How does a binder grip a surface that is both greasy and charged? At this site, strands carrying isoleucine, leucine and aromatic side chains run alongside arginine, lysine and glutamate. Covering the nonpolar parts releases water, but covering a charge is costly unless it finds a partner.

The target is a Calx-beta domain-containing protein from Flavobacteriaceae, shown as what may be a single domain: MRKTYRYRDLDFPVDDATEVKLTVEFLSDGGIAETLIYRSIGNNPKISDSGTELIGTGAELRGKITICITEATNSNLNEDEIRVRYLLNDTLMVEHHNLKSEEINPTIILFLKFPMP

The starting binder is a nanobody of 118 residues: QVQLVEYGGGSVQAGGYLRLSCVASGSNFSNYIMGWYRQAPGKERELVASIFDDGETEYADSVKGRFTISRDNAKNTVYLQMNSLKPEDTAVYYCAAFVPGSFRRIYWGQGTQVTVSS

Structure prediction before any mutation:
């Protein structure tokens, strides 16, 4: 069973007109990660390993559900951990770290909110 | 492959109540992340409620306090209790599942129509 790591209370204050980009930085060599962005409007885009997706404007995101789900692994025998960083418009929101001895196939879930500044 | 079948749609007057259910085919239903989307004519499909494997829930502000998502893992079923319905809730409602280890897609039901008349 995959262990799930949940990050709640992630507020990103943003003006209505400002575009919001999610950046995922997968920092484990020799592994893979897939991030699915569950958002309230449009498609549910995916990021493979590291990447950036425009997820909407402050107006589009506010009051709606935005959840990021990453499934990751790291088969590199010289590494003992899995590391993933999550940024909104270059602001670090989460720096996730877990030992492979705890879970080699983690699920990582971020609950994002977009209040007015 | 996961198949999802929705039940419970229909027509009601404003202020009325409906309960939707969605039955999933698959082992390990308790690990699925389940959601209800809706799509009104001419609008984008929107996620209105989600329930996670740990039982935590999220709601769009437009339905918070009126809609309740729940699950019964013994029956492979997720529910949406819709109270105090408004004409703007009129839409096709879709059950959706994210199955752990299935990066490629969200699984979708066929949809069920909810119509709320003033």
């Amino acid at each position: 069973m995959r262990k799930t790591y949940r990050y709640r209370d992630l507020d990103f204050p943003v003006d209505d007109a400002t575009e919001v980009k999610l950046t995922v930085e997968f920092l484990s060599d020799g592994g893979i990660a897939e991030t699915l962005i569950y958002r309230s409007i449009g498609n549910n885009p995916k990021i493979s390993d590291s990447g950036t997706e425009l997820i909407g404007t402050g107006a589009e995101l506010r009051g709606k559900i935005t959840i990021c789900i990453t499934e990751a692994t790291n088969s590199n025998l010289n590494e003992d951990e899995i590391r993933v960083r999550y940024l909104l418009n270059d602001t670090l929101m989460v720096e996730h770290h877990n030992l492979k001895s705890e879970e080699i196939n983690p699920t990582i879930i971020l609950f994002l909110k977009f209040p007015m500044p | 492959q996961v198949q999802l079948v929705e039940y419970g749609g229909g027509s009601v007057q404003a202020g009325g109540y409906l309960r939707l259910s969605c039955v999933a085919s698959g082992s390990n239903f308790s690990n699925y992340i389940m959601g209800w989307y809706r799509q009104a004519p001419g609008k984008e499909r929107e996620l209105v409620a989600s329930i996670f494997d740990d039982g935590e829930t999220e709601y769009a502000d437009s339905v918070k306090g009126r809609f309740t998502i729940s699950r019964d893992n013994a029956k492979n079923t997720v529910y949406l209790q819709m109270n105090s319905l408004k004409p703007e809730d009129t839409a096709v409602y879709y059950c959706a599942a994210f199955v752990p280890g299935s990066f490629r897609r969200i699984y979708w039901g066929q949809g069920t129509q909810v119509t709320v008349s003033s």

Numbering runs sequentially along each chain, with no antibody scheme, and CDR1 to CDR3 are the nanobody's variable loops. All the complexes here are models, and every binding outcome is a prediction drawn from them rather than a measurement. Each design is built on, and compared with, the best so far: the incumbent.

## Two polar replacements

What happens with Glu58Asp in CDR2 and Phe98Gln in CDR3? The pair is predicted to be deleterious. Asp58 keeps the salt bridge to target Lys113 but loses glutamate's packing on Ile65 and Phe111. Phe98 lay against target Leu36, Ile69 and Glu71, whereas Gln98 reaches only Leu36. Lost nonpolar contact is a plausible cause, though either substitution could be responsible.

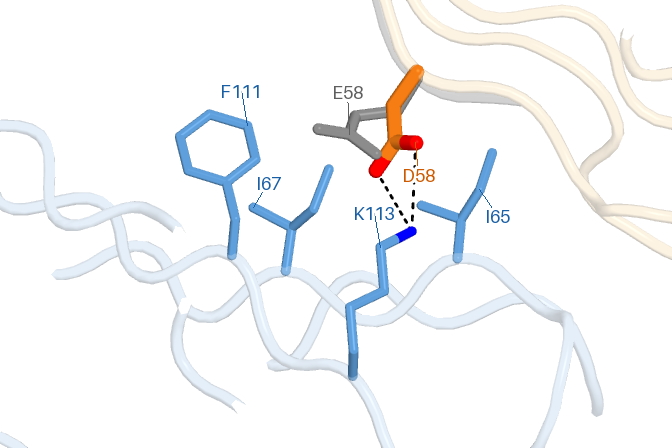
Glu58Asp beside target Ile65, Ile67, Phe111 and Lys113, with the old side chain gray, the new one orange and target residues blue. Throughout, dashed lines are the polar contacts of just the one model drawn; only those that persist from model to model count as bonds in the text.

## An acid and a phenol in CDR3

Do Ser102Asp and Ile106Tyr make a difference? Their predicted effect is neutral, so the start remains the incumbent. Ser102 only grazed target Glu71, and Asp102 has no lasting contact. Tyr106 still packs on target Tyr38 and Asn44, giving up Leu36 while adding a hydrogen bond to Asn44, perhaps an even trade.

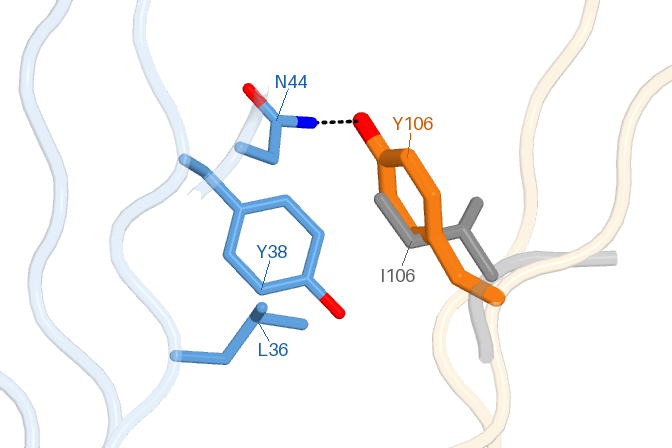
Ile106Tyr with target Leu36, Tyr38 and Asn44.

## A larger ring at 103

What does Phe103Trp do in CDR3? It is predicted to be neutral. Phe103 packed on target Glu34 and made a backbone hydrogen bond to Lys46, while Trp103 holds neither. Binder Leu47 also loses its backbone bond to target Ser40, and binder Glu58 its packing on Ile65, at no apparent cost.

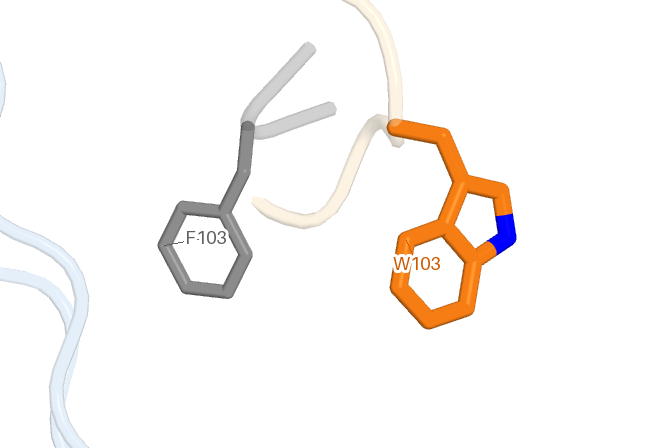
Phe103Trp, with the old binder laid onto the new pose and no target residue near enough to draw.

## A hydroxyl at 103

And the small, polar side chain of Phe103Thr? Again the prediction is neutral. Thr103 keeps no steady hold on target Glu34 or Lys46, and binder Glu44 drops its hydrogen bond to the backbone of target Gly42. The ring seems to contribute little.

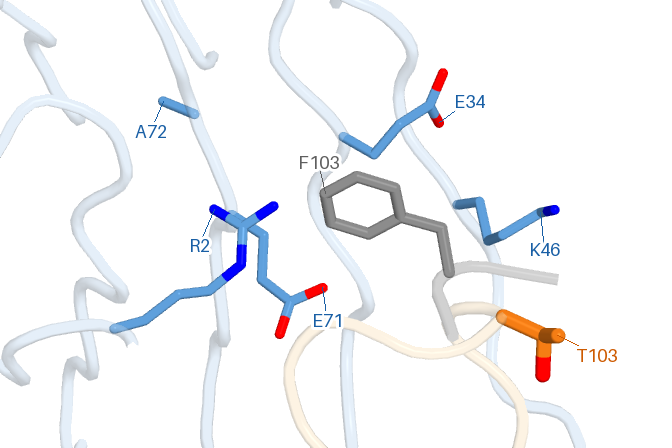
Phe103Thr near target Arg2, Glu34, Lys46, Glu71 and Ala72.

## An aliphatic chain at 103

Does Phe103Leu, nonpolar but not aromatic, behave differently? It too is predicted to be neutral, and the incumbent stays. Leu103 makes no persistent contact, and binder Glu58 comes off target Ile65. Such different side chains faring alike suggests that this position does not carry the interface.

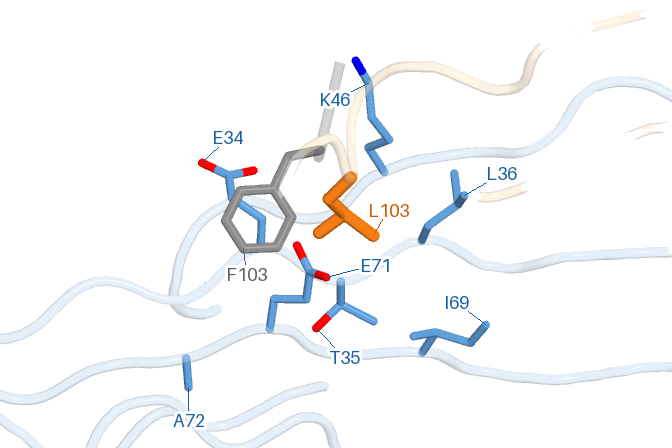
Phe103Leu among target Glu34, Thr35, Leu36, Lys46, Ile69, Glu71 and Ala72.

## Proline at 59

How does Tyr59Pro in CDR2 fare? It is predicted to be strongly deleterious. Tyr59 merely brushed target Ile65, yet the variant cannot be placed on the target with confidence. So faint a contact explains little. Proline restricts the backbone and lacks an amide hydrogen, so it may disturb the nanobody's own structure.

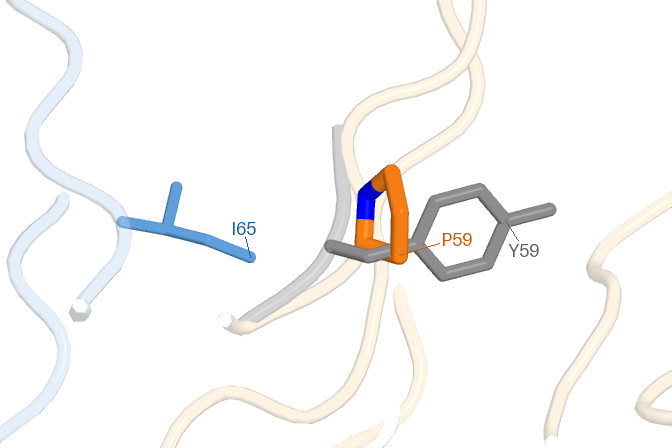
Tyr59Pro beside target Ile65, with the variant laid onto the earlier design's pose.

## Smaller residues in CDR3

What follows from Phe98Leu with Arg104Gly? Together they are predicted to be beneficial, and this design becomes the incumbent. Leu98 keeps target Leu36 and Ile69, exchanging Glu71 for Tyr38. Arg104 barely met target Lys46, and Gly104 is only lightly in touch with it, Leu36 and Glu71.

Nearby, binder Ser102 and Phe103 gain backbone hydrogen bonds to target Glu71, and Phe103 reaches Ile32. Leucine may fit the nonpolar strands better, or removing a positive charge near Lys46 may let the loop settle. The pair cannot tell us which.

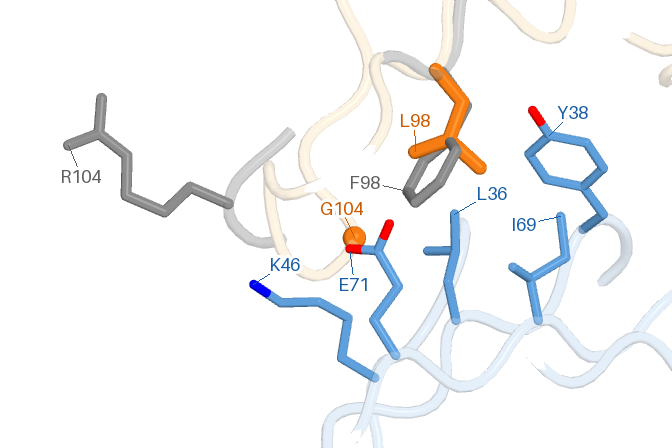
Phe98Leu and Arg104Gly with target Leu36, Tyr38, Lys46, Ile69 and Glu71.

## A ring in each of two loops

What of Glu58Pro in CDR2 with Gly101Phe in CDR3? The prediction is strongly beneficial, and both pass into a new incumbent. Glu58 had packed on target Ile67 and Phe111 and paired with Lys113. Pro58 forgoes the salt bridge and sits on Ile65 and Ile67. Phe101 retains glycine's backbone bond to target Glu71 and adds packing on Arg2 and Asn105.

Binder Ser50 and Phe52 now pack on target Tyr38, and binder Glu44 on Gly42, although binder Leu98 leaves Ile69. Better packing probably outweighs the lost charge pair, but neither substitution can claim the gain alone.

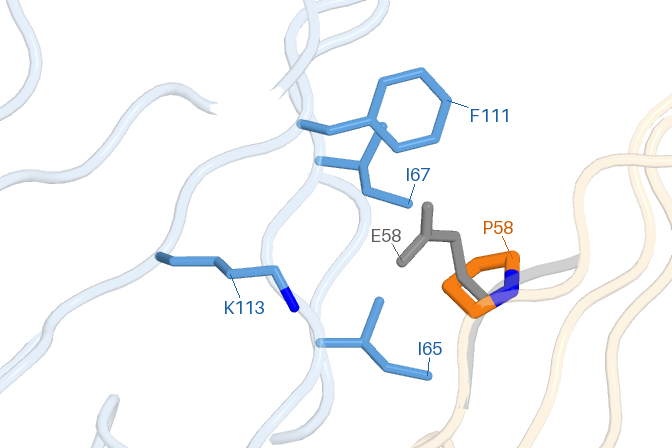
Glu58Pro with target Ile65, Ile67, Phe111 and Lys113.

## Lysine in CDR1

What is the effect of Ile33Lys? A strongly deleterious one is predicted. Ile33 rested on target Tyr38, whereas Lys33 lies against Ile69, putting a charge by a nonpolar surface. Binder Asp53 and Asp54 lose salt bridges to target Arg6 and Arg8 respectively, and binder Pro58 leaves Ile65. The disturbance seems to spread well beyond the substituted residue.

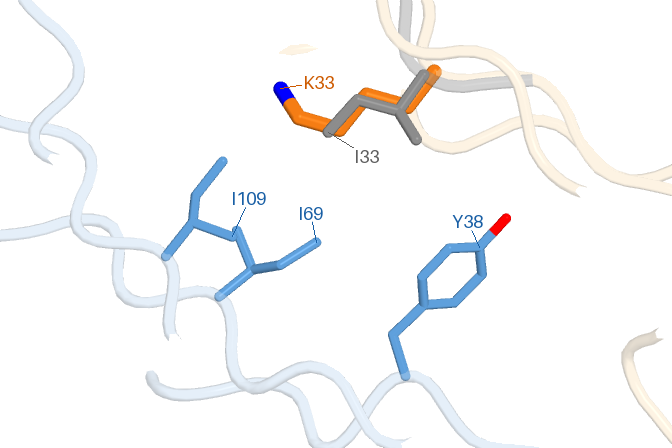
Ile33Lys with target Tyr38, Ile69 and Ile109.

## Lysine in CDR2

Is Phe52Lys any different? It is also predicted to be strongly deleterious, leaving the incumbent in place. Phe52 covered target Tyr38, Ile67, Ile109 and Phe111. Lys52 abandons that patch and brings its positive charge close to target Arg6, while binder Ile33 slips off Tyr38. Lost burial and repulsion probably act together.

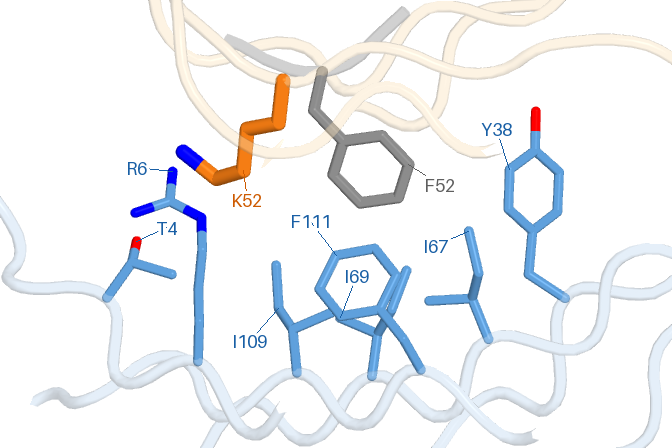
Phe52Lys with target Thr4, Arg6, Tyr38, Ile67, Ile69, Ile109 and Phe111.

## Tyrosine at 104

What does Gly104Tyr bring to CDR3? It is predicted to be beneficial, and joins the incumbent. Where glycine hardly touched the target, tyrosine packs on Ile69, Glu71 and Thr107. Binder Phe103 regains its backbone bond to target Lys46, though binder Glu44 and Phe101 lose packing on Gly42 and Asn105 respectively. This substitution stands alone, so it earns the credit, probably by covering strand surface that glycine left open.

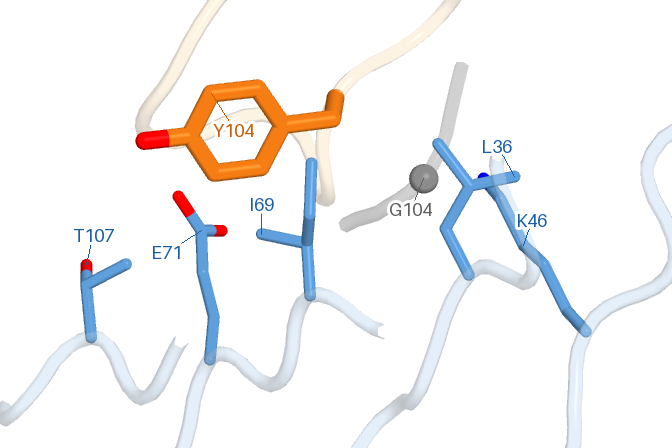
Gly104Tyr with target Leu36, Lys46, Ile69, Glu71 and Thr107.

## Added oxygens at 50 and 101

How do Ser50Asp in CDR2 and Phe101Tyr in CDR3 compare? This design is predicted to be deleterious. The direct contacts do not say why: Asp50 still packs on and hydrogen-bonds to target Tyr38, and Tyr101 keeps Arg2 and Glu71. Elsewhere, binder Ile33 and Phe52 lose target Tyr38, and binder Pro58 loses Ile67. A charge at 50 may unsettle that packing, but tyrosine's share is unknown.

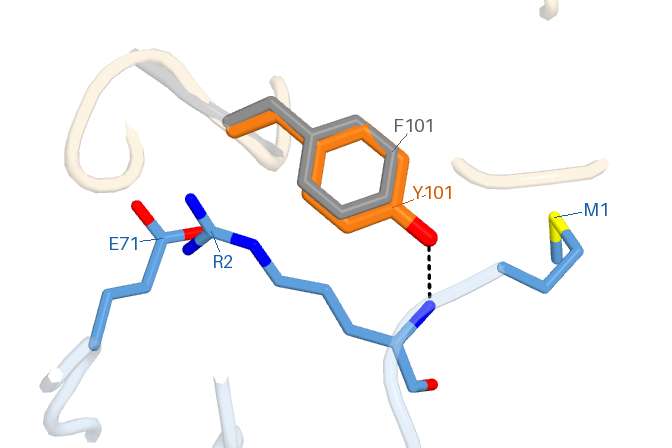
Phe101Tyr with target Met1, Arg2 and Glu71.

## Glycine at 103

What if Phe103Gly removes the side chain altogether? The substitution is predicted to be neutral and is not carried forward. The ring's packing on target Glu34 and Glu71 disappears, but the backbone hydrogen bonds to Lys46 and Glu71 persist. As with the earlier replacements here, the side chain looks dispensable.

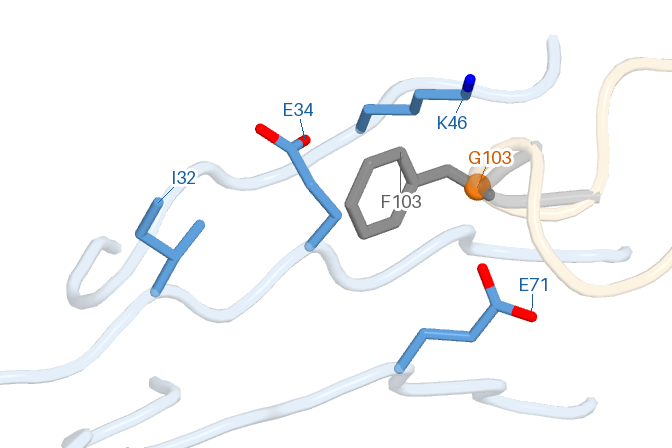
Phe103Gly with target Ile32, Glu34, Lys46 and Glu71.

## Arginine and valine

Where do Ser50Arg in CDR2 and Pro100Val in CDR3 lead? They are predicted to be strongly deleterious, with no reliable bound arrangement. Ser50 had packed on and hydrogen-bonded to target Tyr38, while Pro100 only skimmed Glu71. Arginine may not fit where serine did, or CDR3 may need proline's rigidity.

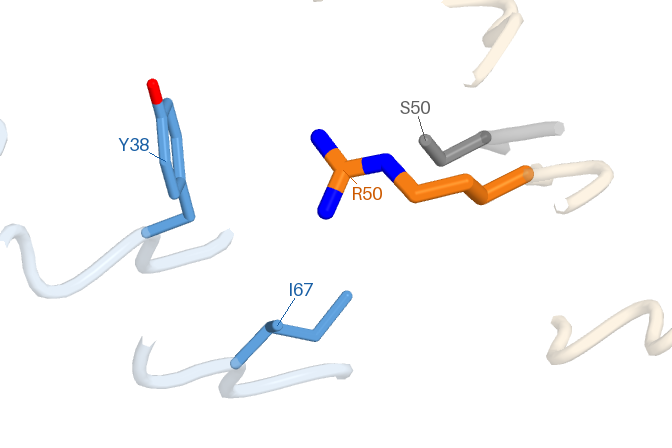
Ser50Arg with target Tyr38 and Ile67.

## Histidine and leucine

And Ser50His combined with Phe101Leu? Here the predicted effect is strongly deleterious. His50 loses serine's hold on target Tyr38, as do binder Ile33, Tyr37 and Leu47, although binder Tyr104 and Ile106 pick up contacts with it. Leu101 keeps the backbone bond to target Glu71 but leaves Arg2. Every replacement for Ser50 has fared poorly, hinting at a tight space, yet each came with a second substitution.

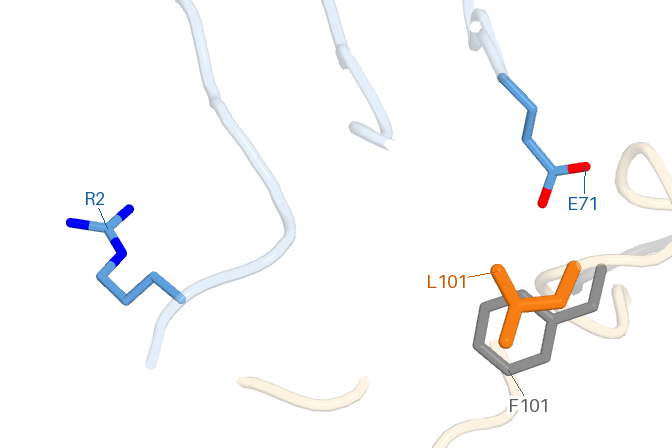
Phe101Leu with target Arg2 and Glu71.

## One proline in, one out

What comes of Ile33Pro in CDR1 with Pro100Phe in CDR3? The combination is predicted to be strongly deleterious. Pro33 loses isoleucine's packing on target Tyr38. Phe100, in place of a glancing contact, packs on target Ile69 and Glu71, while binder Tyr104 shifts from Thr107 toward Leu36 and Lys46. The loss at 33 echoes Ile33Lys, though reshaping CDR3 may also contribute.

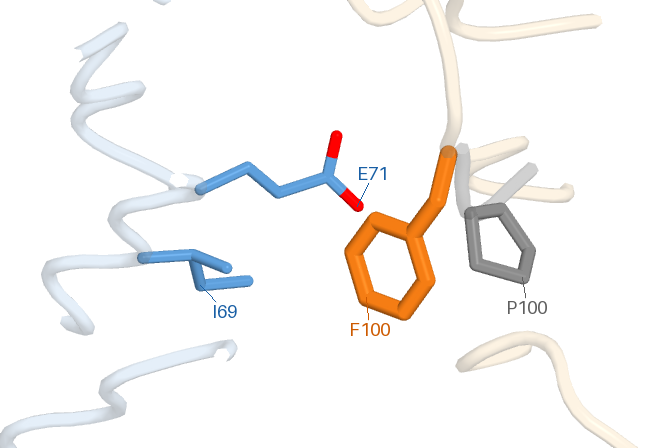
Pro100Phe with target Ile69 and Glu71.

## Tryptophan at 59

How is Tyr59Trp received in CDR2? It is predicted to be deleterious, so the incumbent stands. Both rings only brush target Ile65, and the contacts leave the result unexplained. Taken with Tyr59Pro, it suggests that tyrosine serves the nanobody's own structure.

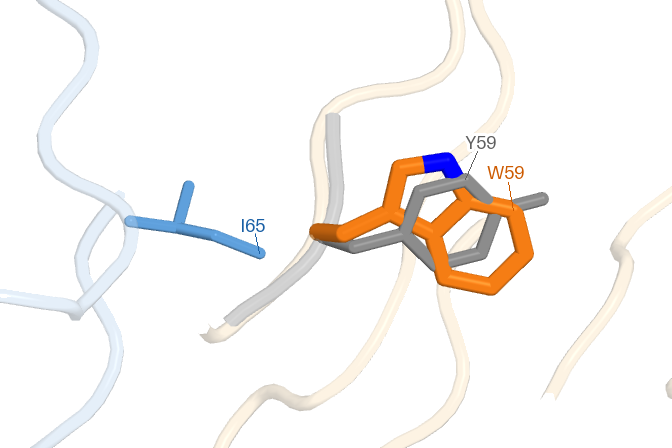
Tyr59Trp beside target Ile65.

## What this target asks of a binder

The best design carries Glu58Pro, Phe98Leu, Gly101Phe and Arg104Tyr, the last reached by way of glycine. Its interface is modelled with confidence, and it is predicted to bind far better than the start.

Its sequence is: QVQLVEYGGGSVQAGGYLRLSCVASGSNFSNYIMGWYRQAPGKERELVASIFDDGETPYADSVKGRFTISRDNAKNTVYLQMNSLKPEDTAVYYCAALVPFSFYRIYWGQGTQVTVSS

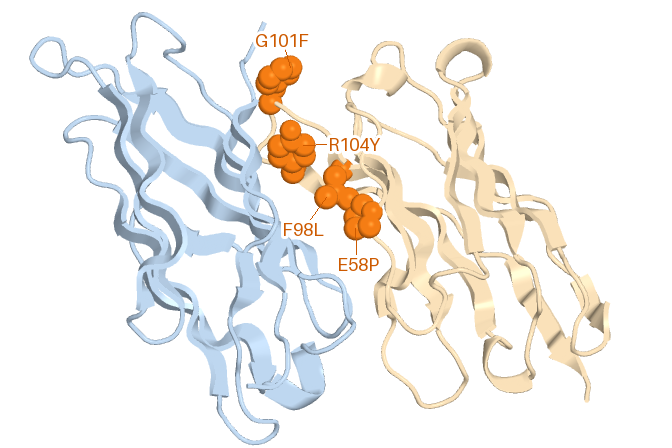
The whole final complex, with the target pale blue, the binder pale orange and side chains that differ from the start as orange spheres.

The predictions favor nonpolar cover for the target's strands. Binder Phe52 spans target Tyr38, Ile67, Ile109 and Phe111, while binder Ile33, Tyr37, Leu47, Leu98 and the small, hydrogen-bonding Ser50 also gather around Tyr38. Tyrosine at 104 is favored over target Ile69, Glu71 and Thr107. Proline at 58, on target Ile65 and Ile67, and phenylalanine at 101, on target Arg2, are supported as a pair.

Around this core, binder Asp53, Asp54 and Glu56 meet target Arg6 and Arg8, and backbone hydrogen bonds link binder Leu47 to target Ser40, Asp61 to Gly63, and CDR3 to Lys46 and Glu71. The acids and these framework residues were never varied, so their value is inferred. The side chain at 103 appears free to change.

The predictions argue against lysine at 33 or 52 and against proline or tryptophan at 59. Less directly, because the substitutions came in pairs, they discourage larger or charged residues at 50, a polar residue at 98 and the removal of Pro100.